How does a small helical protein grip a surface that is both greasy and positively charged? The site here, on a carboxylesterase type B domain-containing protein from Corynebacterium, sets aromatic and aliphatic side chains among lysines and arginines. A binder has to cover the former without stranding the latter away from water. Every structure and outcome that follows is a prediction, with no measured affinity behind it.

The target sequence: MGETEITCAAGTIVGTVRDNARLFGAIPFIAESRPFDDPVAVKQGLLLGATAPHPNALSISAPLGARPGTDCPVVVWLSKPTELGDGFVHVHVPHRDGFEGFLPFAADAIGHFRGVADVKLALRWIQRNIEAFGGDPTNVTVVGAGEEAAVALWLCRRDHYAGEFRRVWAASPVFPRAPYAKRKWIVRYLLSAPLTRDSLNELAEQRPARVGRSYRRYAKCFGPLGPQPHDASELAELAHIRVEDALDPGAIAQFAR

The starting minibinder: MTARDLLAEVLRDIHGFSHDIKVEQLEQILEYFLETGDKEMIAETLRVMEENGVPLSELNVPQ

In silico complex, binder last:
């Protein structure tokens, strides 16, 4: 296991060599903020050879021989990555889930979710930086299962799609069982706090385990919060979308090349 | 835990809420059980409404 280093627009990122890959973990892409705040991108050029612990930190697996200009297809995993064979740059993108990621506030724009916004910042980061890892920023496939499949589909909306990926693989997407308006009252009960950004940020900072427990109770009883299914007329024209029953590595590899 | 169990918990707590919150919570609980067809919990919800002074006329539910 050796050490490796890449200089990119974000700065200098240190990883390890293992098998036939270069592995880079804990790459911050969102500036530190409160749990219910909209995300803000980290400034370019600030990473100095270290990774910082972040709730939203991405990781990259690049083929050992990949360099700028190799133009490997890029697979963005919103779910746990799966091996696809040689020649892919893999990016695992976490995002906020639960109330922090998906509880809508009255002042939010329609269709806005902080968890989706987290992924949008990761996609923007990928556009700026992935070429340094040997990836092709024009050949990006987003893959998600379950709740992450619903997020992947939501990114395909005309009001969210910014041309930062070409394809989506959405395995067995999981949607809310009812509109949030029908559930706000029980969320208010479970959290026992005003459903405002300031109030919930204070609650999450003072009693973080309570927010998590309240969401788990909510989701077990009523299903998750998150993006709803959407009308096909709302989808961006250029996104290639597959909705499948499962993550099928062979089919995904063929789809993502 | 099921939604039925959680809503039963809310019904047990209801007496401690202000009247406006009681009306809101009881309306939503009753609507939920009407939609799911849970006759036992419909009856329980109506009993709790009576105990808390929330008549059906204050709720916006079908029949």
């Amino acid at each position: 296991m050796g050490e490796t280093e890449i200089t990119c627009a974000a700065g200098t990122i240190v990883g390890t060599v293992r098998d036939n890959a270069r592995l880079f973990g804990a790459i911050p892409f969102i500036a530190e903020s409160r749990p219910f705040d909209d995300p803000v991108a980290v400034k370019q050029g600030l990473l100095l050879g270290a990774t910082a612990p972040h709730p939203n930190a991405l990781s990259i697996s690049a083929p050992l021989g990949a360099r700028p200009g190799t133009d490997c297809p890029v697979v963005v995993w919103l779910s746990k990555p799966t091996e696809l064979g040689d020649g892919f740059v893999h990016v695992h993108v976490p995002h906020r889930d639960g109330f922090e990621g998906f509880l809508p506030f009255a002042a939010d724009a329609i269709g806005h979710f902080r968890g989706v916004a987290d992924v949008k910042l990761a996609l923007r980061w990928i556009q700026r930086n992935i070429e340094a890892f040997g990836g092709d920023p024009t050949n990006v496939t987003v893959v998600g299962a379950g709740e992450e499949a619903a997020v992947a589909l939501w990114l395909c909306r005309r009001d969210h799609y910014a041309g930062e990926f070409r394809r989506v693989w959405a395995a067995s997407p999981v949607f809310p069982r009812a509109p949030y308006a029908k559930r706000k009252w029980i969320v208010r009960y479970l959290l026992s706090a005003p459903l405002t950004r300031d109030s919930l940020n204070e609650l999450a900072e003072q009693r973080p385990a309570r927010v998590g427990r309240s969401y788990r109770r909510y989701a077990k009883c009523f299903g998750p919060l998150g993006p709803q299914p959407h009308d096909a007329s709302e989808l961006a024209e250029l996104a290639h979308i597959r909705v499948e029953d499962a993550l099928d590595p062979g089919a995904i590899a063929q789809f993502a090349r | 835990m099921t939604a039925r169990d959680l809503l039963a918990e809310v019904l047990r707590d209801i007496h401690g809420f202000s009247h406006d919150i009681k009306v809101e919570q009881l309306e939503q609980i009753l609507e939920y059980f009407l939609e799911t067809g849970d006759k036992e919990m419909i009856a329980e919800t109506l009993r709790v409404m009576e105990e808390n002074g929330v008549p059906l006329s204050e709720l916006n539910v079908p029949q």

The binder has 63 residues and meets the site mainly with two helices; every residue numbered above 63 belongs to the target. The starting design is our first running best.

Take M1W/D13V/Q28L. M1 rests on the target's C221, D13 hydrogen-bonds to Y189, and Q28 lies against W185. Suppose we drop this mutant from the panel: would we miss a better predicted binder?

Result: No, predicted binding declines sharply. The mutant has no reliable placement on the target. Valine cannot make the hydrogen bond to Y189, which may contribute.

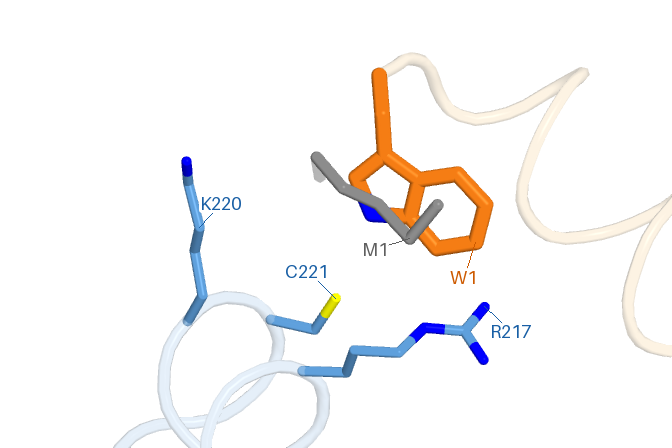
M1W, overlaid on the earlier pose near R217, K220 and C221, with the old side chain gray, the new one orange and target residues blue. In every panel, a dashed line is a polar contact in that particular model; some don't hold up in repeat predictions, and the text doesn't count them.

In A3L/F17W/E24R, the outgoing A3 touches C221 and F222, F17 meets Y189, and E24 just grazes W185. Does this make a weaker predicted binder?

Result: Yes, much weaker, and its position is uncertain. Leucine may crowd the space that alanine fills, and arginine brings positive charge to an already basic site.

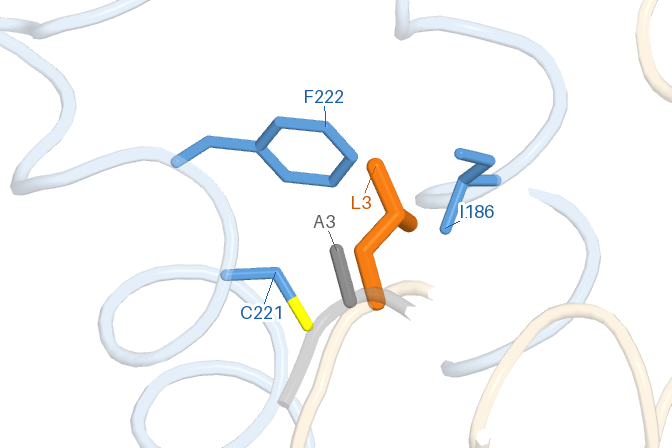
A3L beside the target's I186, C221 and F222.

Consider M1W/L6F/Q28W. M1 contacts C221, L6 nestles among I186, L190 and C221, and Q28 touches W185. If all three become aromatic, does predicted binding suffer?

Result: Yes, badly. No dependable pose emerges. A hydrophobic patch still has a shape, and these rings may not fit it.

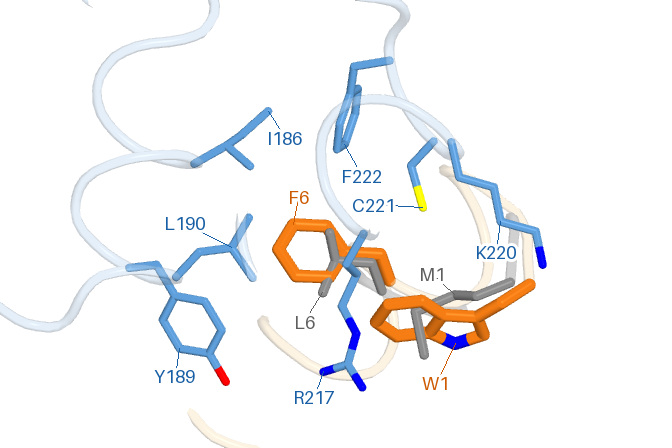
L6F and M1W with target residues including I186, L190, C221 and F222.

A3V/F17Y/Q25L alters the binder's contacts with C221 and F222, with Y189, and with W185, respectively. Would swapping the running best for it improve our predicted hit?

Result: No, it is a setback, with no trustworthy bound arrangement. Even valine may be too bulky at position 3, though either companion substitution could be responsible.

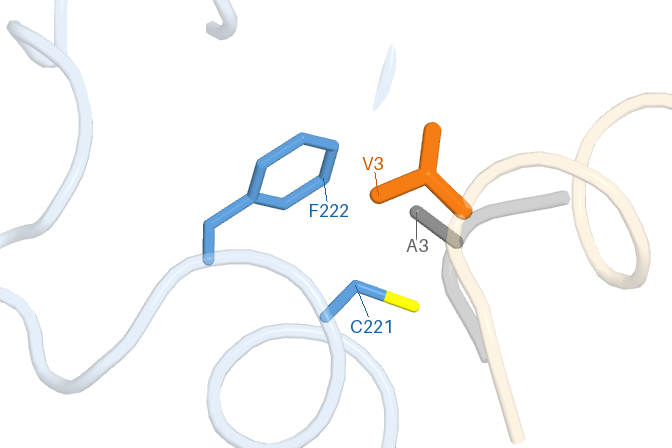
A3V next to the target's C221 and F222.

Now A3K/L6Q/E31Q. A3 and L6 cover the hydrophobic patch around C221, while E31 forms a salt bridge with K182. Is this mutant a predicted improvement over the running best?

Result: No, it is a long step backward, and its docking is unresolved. Polar groups on a greasy patch and the loss of a charge pair are both plausible costs.

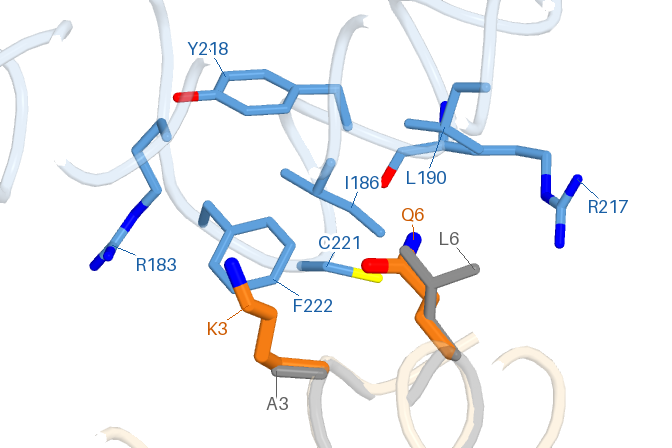
L6Q and A3K, overlaid on the earlier pose near I186, L190, C221 and F222.

In A3L/L7N/Y32W, A3 starts against C221 and F222, L7 against W185, and Y32 against F222. Would discarding this mutant cost us a better predicted binder?

Result: No, computed binding falls steeply, without a settled pose. Asparagine is probably a poor cover for tryptophan, and position 3 has again grown.

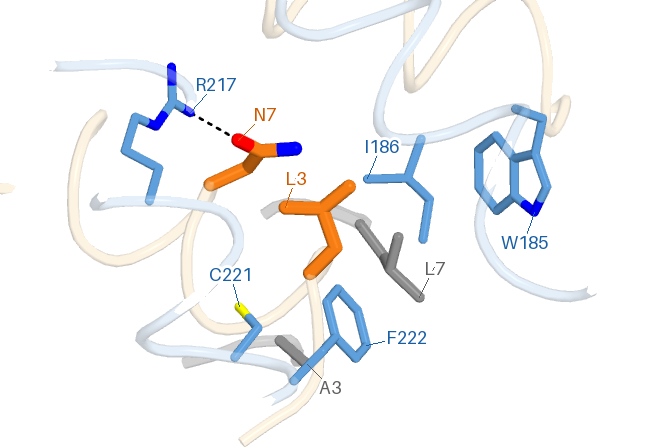
A3L and L7N with the target's W185, I186, C221 and F222.

L7A/Q25F/P62K replaces two neighbors of W185, L7 and Q25, along with a loop proline that has no lasting target contact. Is the mutant expected to bind more weakly?

Result: Yes, it is predicted to be weaker, and cannot be placed with assurance. Alanine may fall short of W185 from position 7, while phenylalanine may crowd it from position 25.

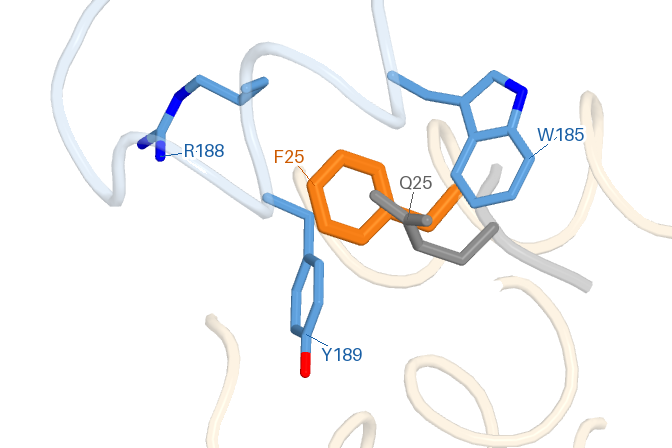
Q25F near the target's W185, R188 and Y189.

Turn to L6A/E9L/D13S. L6 touches I186, L190 and C221; E9 and D13 both hydrogen-bond to Y189, and E9 also pairs with R217. Would modelled binding suffer?

Result: Yes, severely. No convincing complex forms in the model. Trimming the leucine while disturbing both partners of Y189 probably strips too much from the first helix.

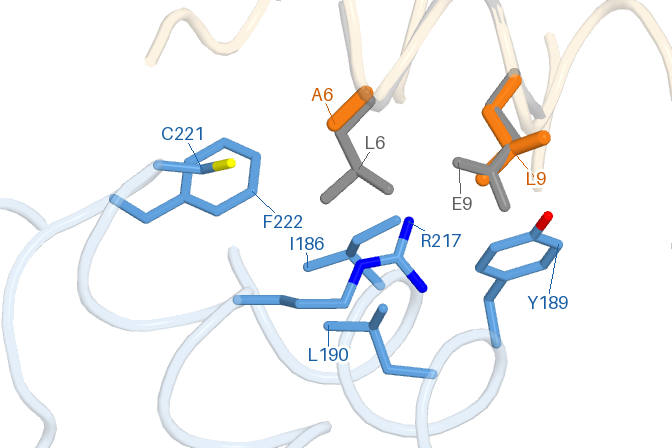
L6A and E9L, overlaid on the earlier pose near I186, Y189, L190 and R217.

With A3F/D13G/Q28N, we change A3 at C221 and F222, D13 at Y189, and Q28 at W185. Would trading the running best for this mutant improve predicted binding?

Result: No, it loses ground, and its binding mode is unclear. Glycine gives up the side-chain hydrogen bond and tends to loosen helices, but its share cannot be separated from the rest.

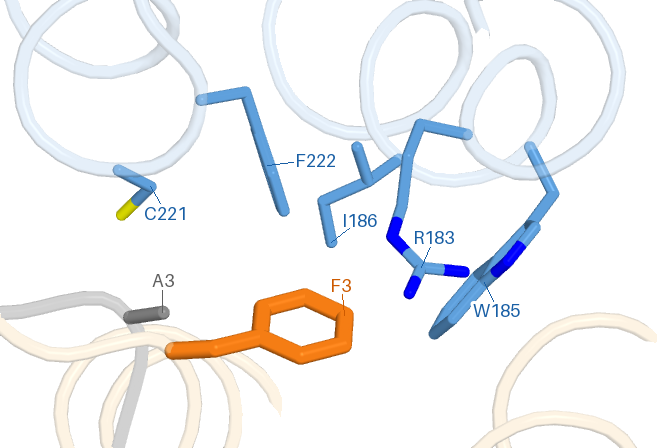
A3F with target residues including I186, C221 and F222.

A3L/V10R/I29W replaces three small or aliphatic contacts: A3 on C221 and F222, V10 on Y189, and I29 on W185. Does it beat the running best in predicted binding?

Result: No, it falls far behind, lacking a credible pose. All three side chains grow, which may hold the helices off the target.

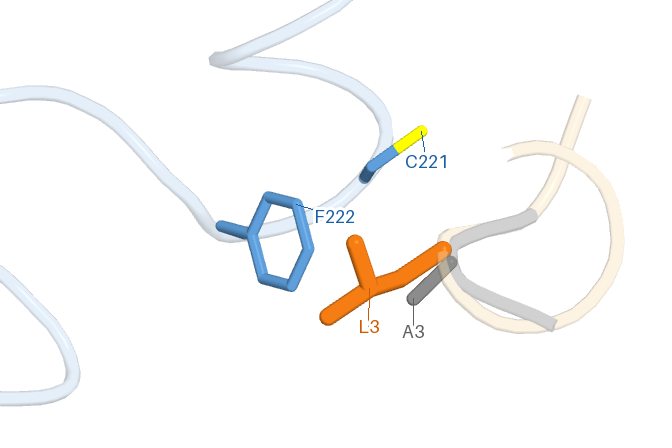
A3L, overlaid on the earlier pose beside C221 and F222.

Consider E9K/I21H/Q25A. E9 bonds to Y189 and pairs with R217, I21 makes no steady target contact, and Q25 lies against W185. If we drop this mutant, do we miss a better predicted binder?

Result: Yes, keep it; predicted binding is far better, and it becomes the running best. K9 retains the hydrogen bond to Y189 without the R217 salt bridge, H21 reaches R188, and A25 still touches W185. Elsewhere, L6 gains F222, while V10 and E24 settle against W185. A smaller residue at position 25 may let the helices sit closer, consistent with the losses involving leucine and phenylalanine there, but no substitution can be credited alone.

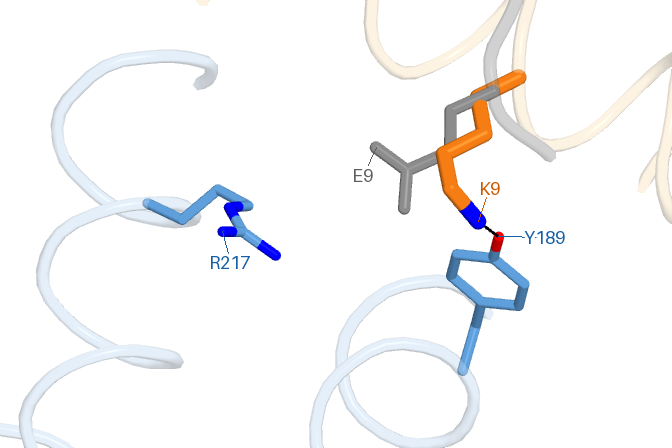
E9K with the target's Y189 and R217.

On this new background comes T2L/E24Q/Q28E. T2 brushes C221, E24 touches W185 and forms a salt bridge with R188, and Q28 lies against K182 and W185. Is this a weaker predicted binder?

Result: Yes, far weaker. E28 keeps those contacts and gains salt bridges to K182 and R183, and Q24 stays on W185 while hydrogen-bonding to the A181 backbone. However, the R188 salt bridge is gone, H21 leaves R188, A3 leaves F222, and L2 holds no steady contact. The new charge pairs apparently cannot repay what is lost.

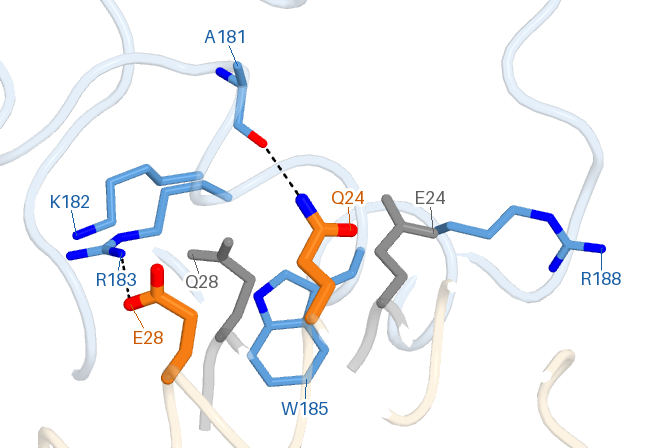
Q28E and E24Q among the target's A181, K182, R183, W185 and R188.

K9M/E24Y/E31Y exchanges K9, which bonds to Y189, E24, which meets W185 and R188, and E31, which pairs with K182. Would predicted binding suffer?

Result: Yes, greatly, and the pose becomes uncertain. Neither tyrosine can form a salt bridge, and methionine cannot replace lysine's hydrogen bond, so these polar links probably matter collectively.

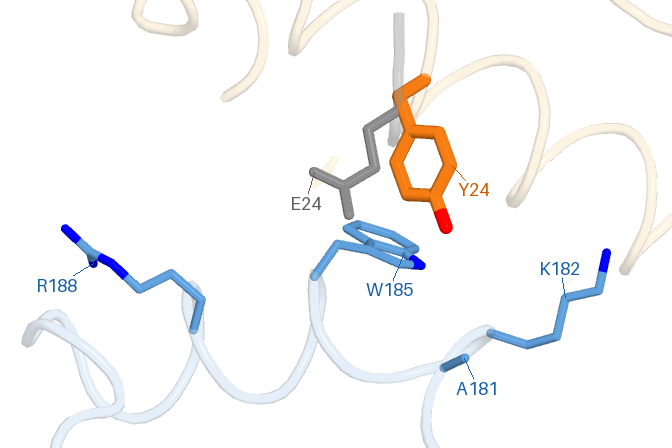
E24Y near the target's K182, W185 and R188.

In L7M/D20E/L59V, L7 now touches both W185 and F222, whereas D20 and L59 have no persistent target contact. Would swapping in this mutant improve our predicted hit?

Result: Yes, it is an improvement and becomes the running best. M7 meets the same two rings, and E20 and V59 still make no steady contact. Flexible methionine may fit the aromatics better, or the other substitutions may help the fold; the contacts do not explain the gain.

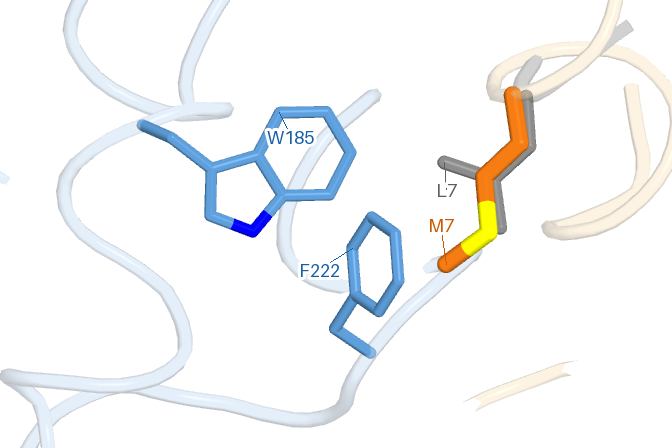
L7M with the target's W185 and F222.

Now M1Y/K9R/E31D. M1 lightly touches R217, K220 and C221, K9 bonds to Y189, and E31 pairs with K182. Is this a predicted improvement over the running best?

Result: No, it is a step backward. Y1 lies against R217 and C221, and D31 keeps the salt bridge. R9 bonds to and leans on Y189, but its positive charge comes close to R217. That repulsion may outweigh the added contact.

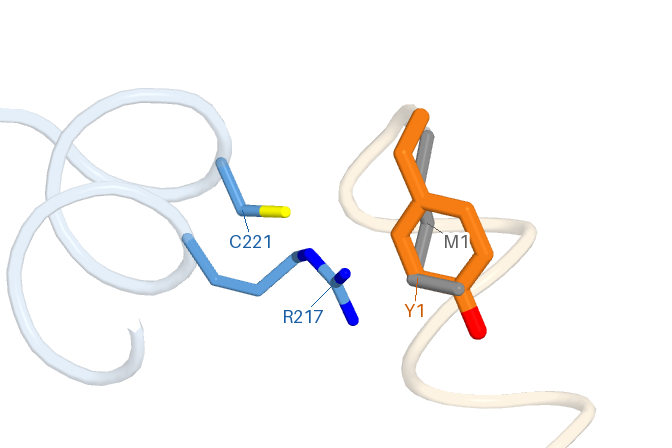
M1Y beside the target's R217 and C221.

Take A3I/L6I/E31L. A3 touches C221 and F222, L6 spans those two plus I186 and L190, and E31 pairs with K182. Would dropping this mutant forfeit a better predicted binder?

Result: No, predicted binding declines sharply. Both isoleucines lose C221, L31 has no stable contact, M7 leaves F222, and Q28 leaves K182. Branching close to the backbone may spoil the fit just as the salt bridge disappears.

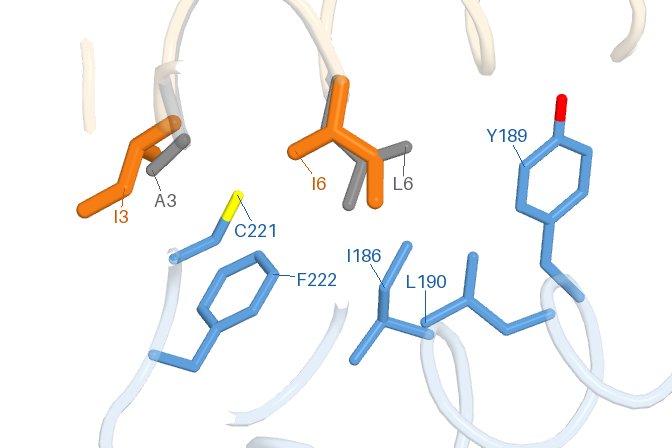
L6I and A3I with the target's I186, Y189, L190, C221 and F222.

The best design overall carries E9K/I21H/Q25A and L7M/D20E/L59V. It is predicted to bind far better than the start, with a confidently modelled interface.

Its sequence: MTARDLMAKVLRDIHGFSHEHKVEALEQILEYFLETGDKEMIAETLRVMEENGVPLSEVNVPQ

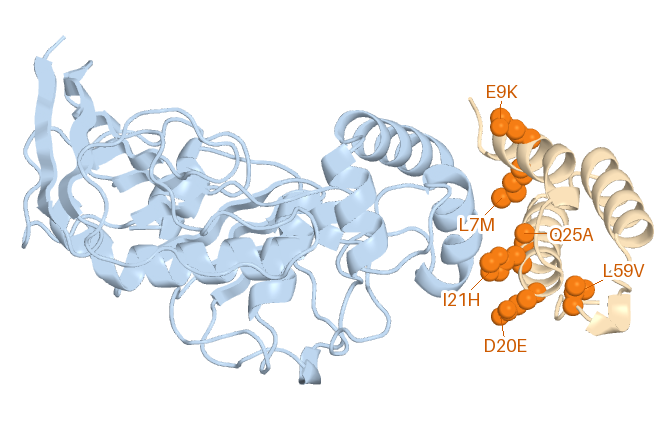
The final complex, with the target pale blue, the binder pale orange and the side chains that differ from the start as orange spheres.

So what does this target want? Because substitutions always come in threes, each preference is an inference. The predictions favor a close, mostly nonpolar fit: a small A3 against C221 and F222, L6 across I186, L190, C221 and F222, and a flexible, hydrophobic M7 against W185 and F222. The target's W185 is further surrounded by the binder's V10, E24, Q28, I29 and a small A25. Y189 takes hydrogen bonds from K9 and D13, with nonpolar cover from V10 and F17. Acidic side chains at positions 24 and 31 answer R188 and K182, and H21 adds contact with R188.

The predictions argue against enlarging position 3, replacing L6, shortening position 7, putting bulk at position 25, or giving up D13 or the charges of E24 and E31. Arginine at position 9, close to R217, also looks unfavorable, and no mutant that introduces a tryptophan, phenylalanine or tyrosine comes out ahead.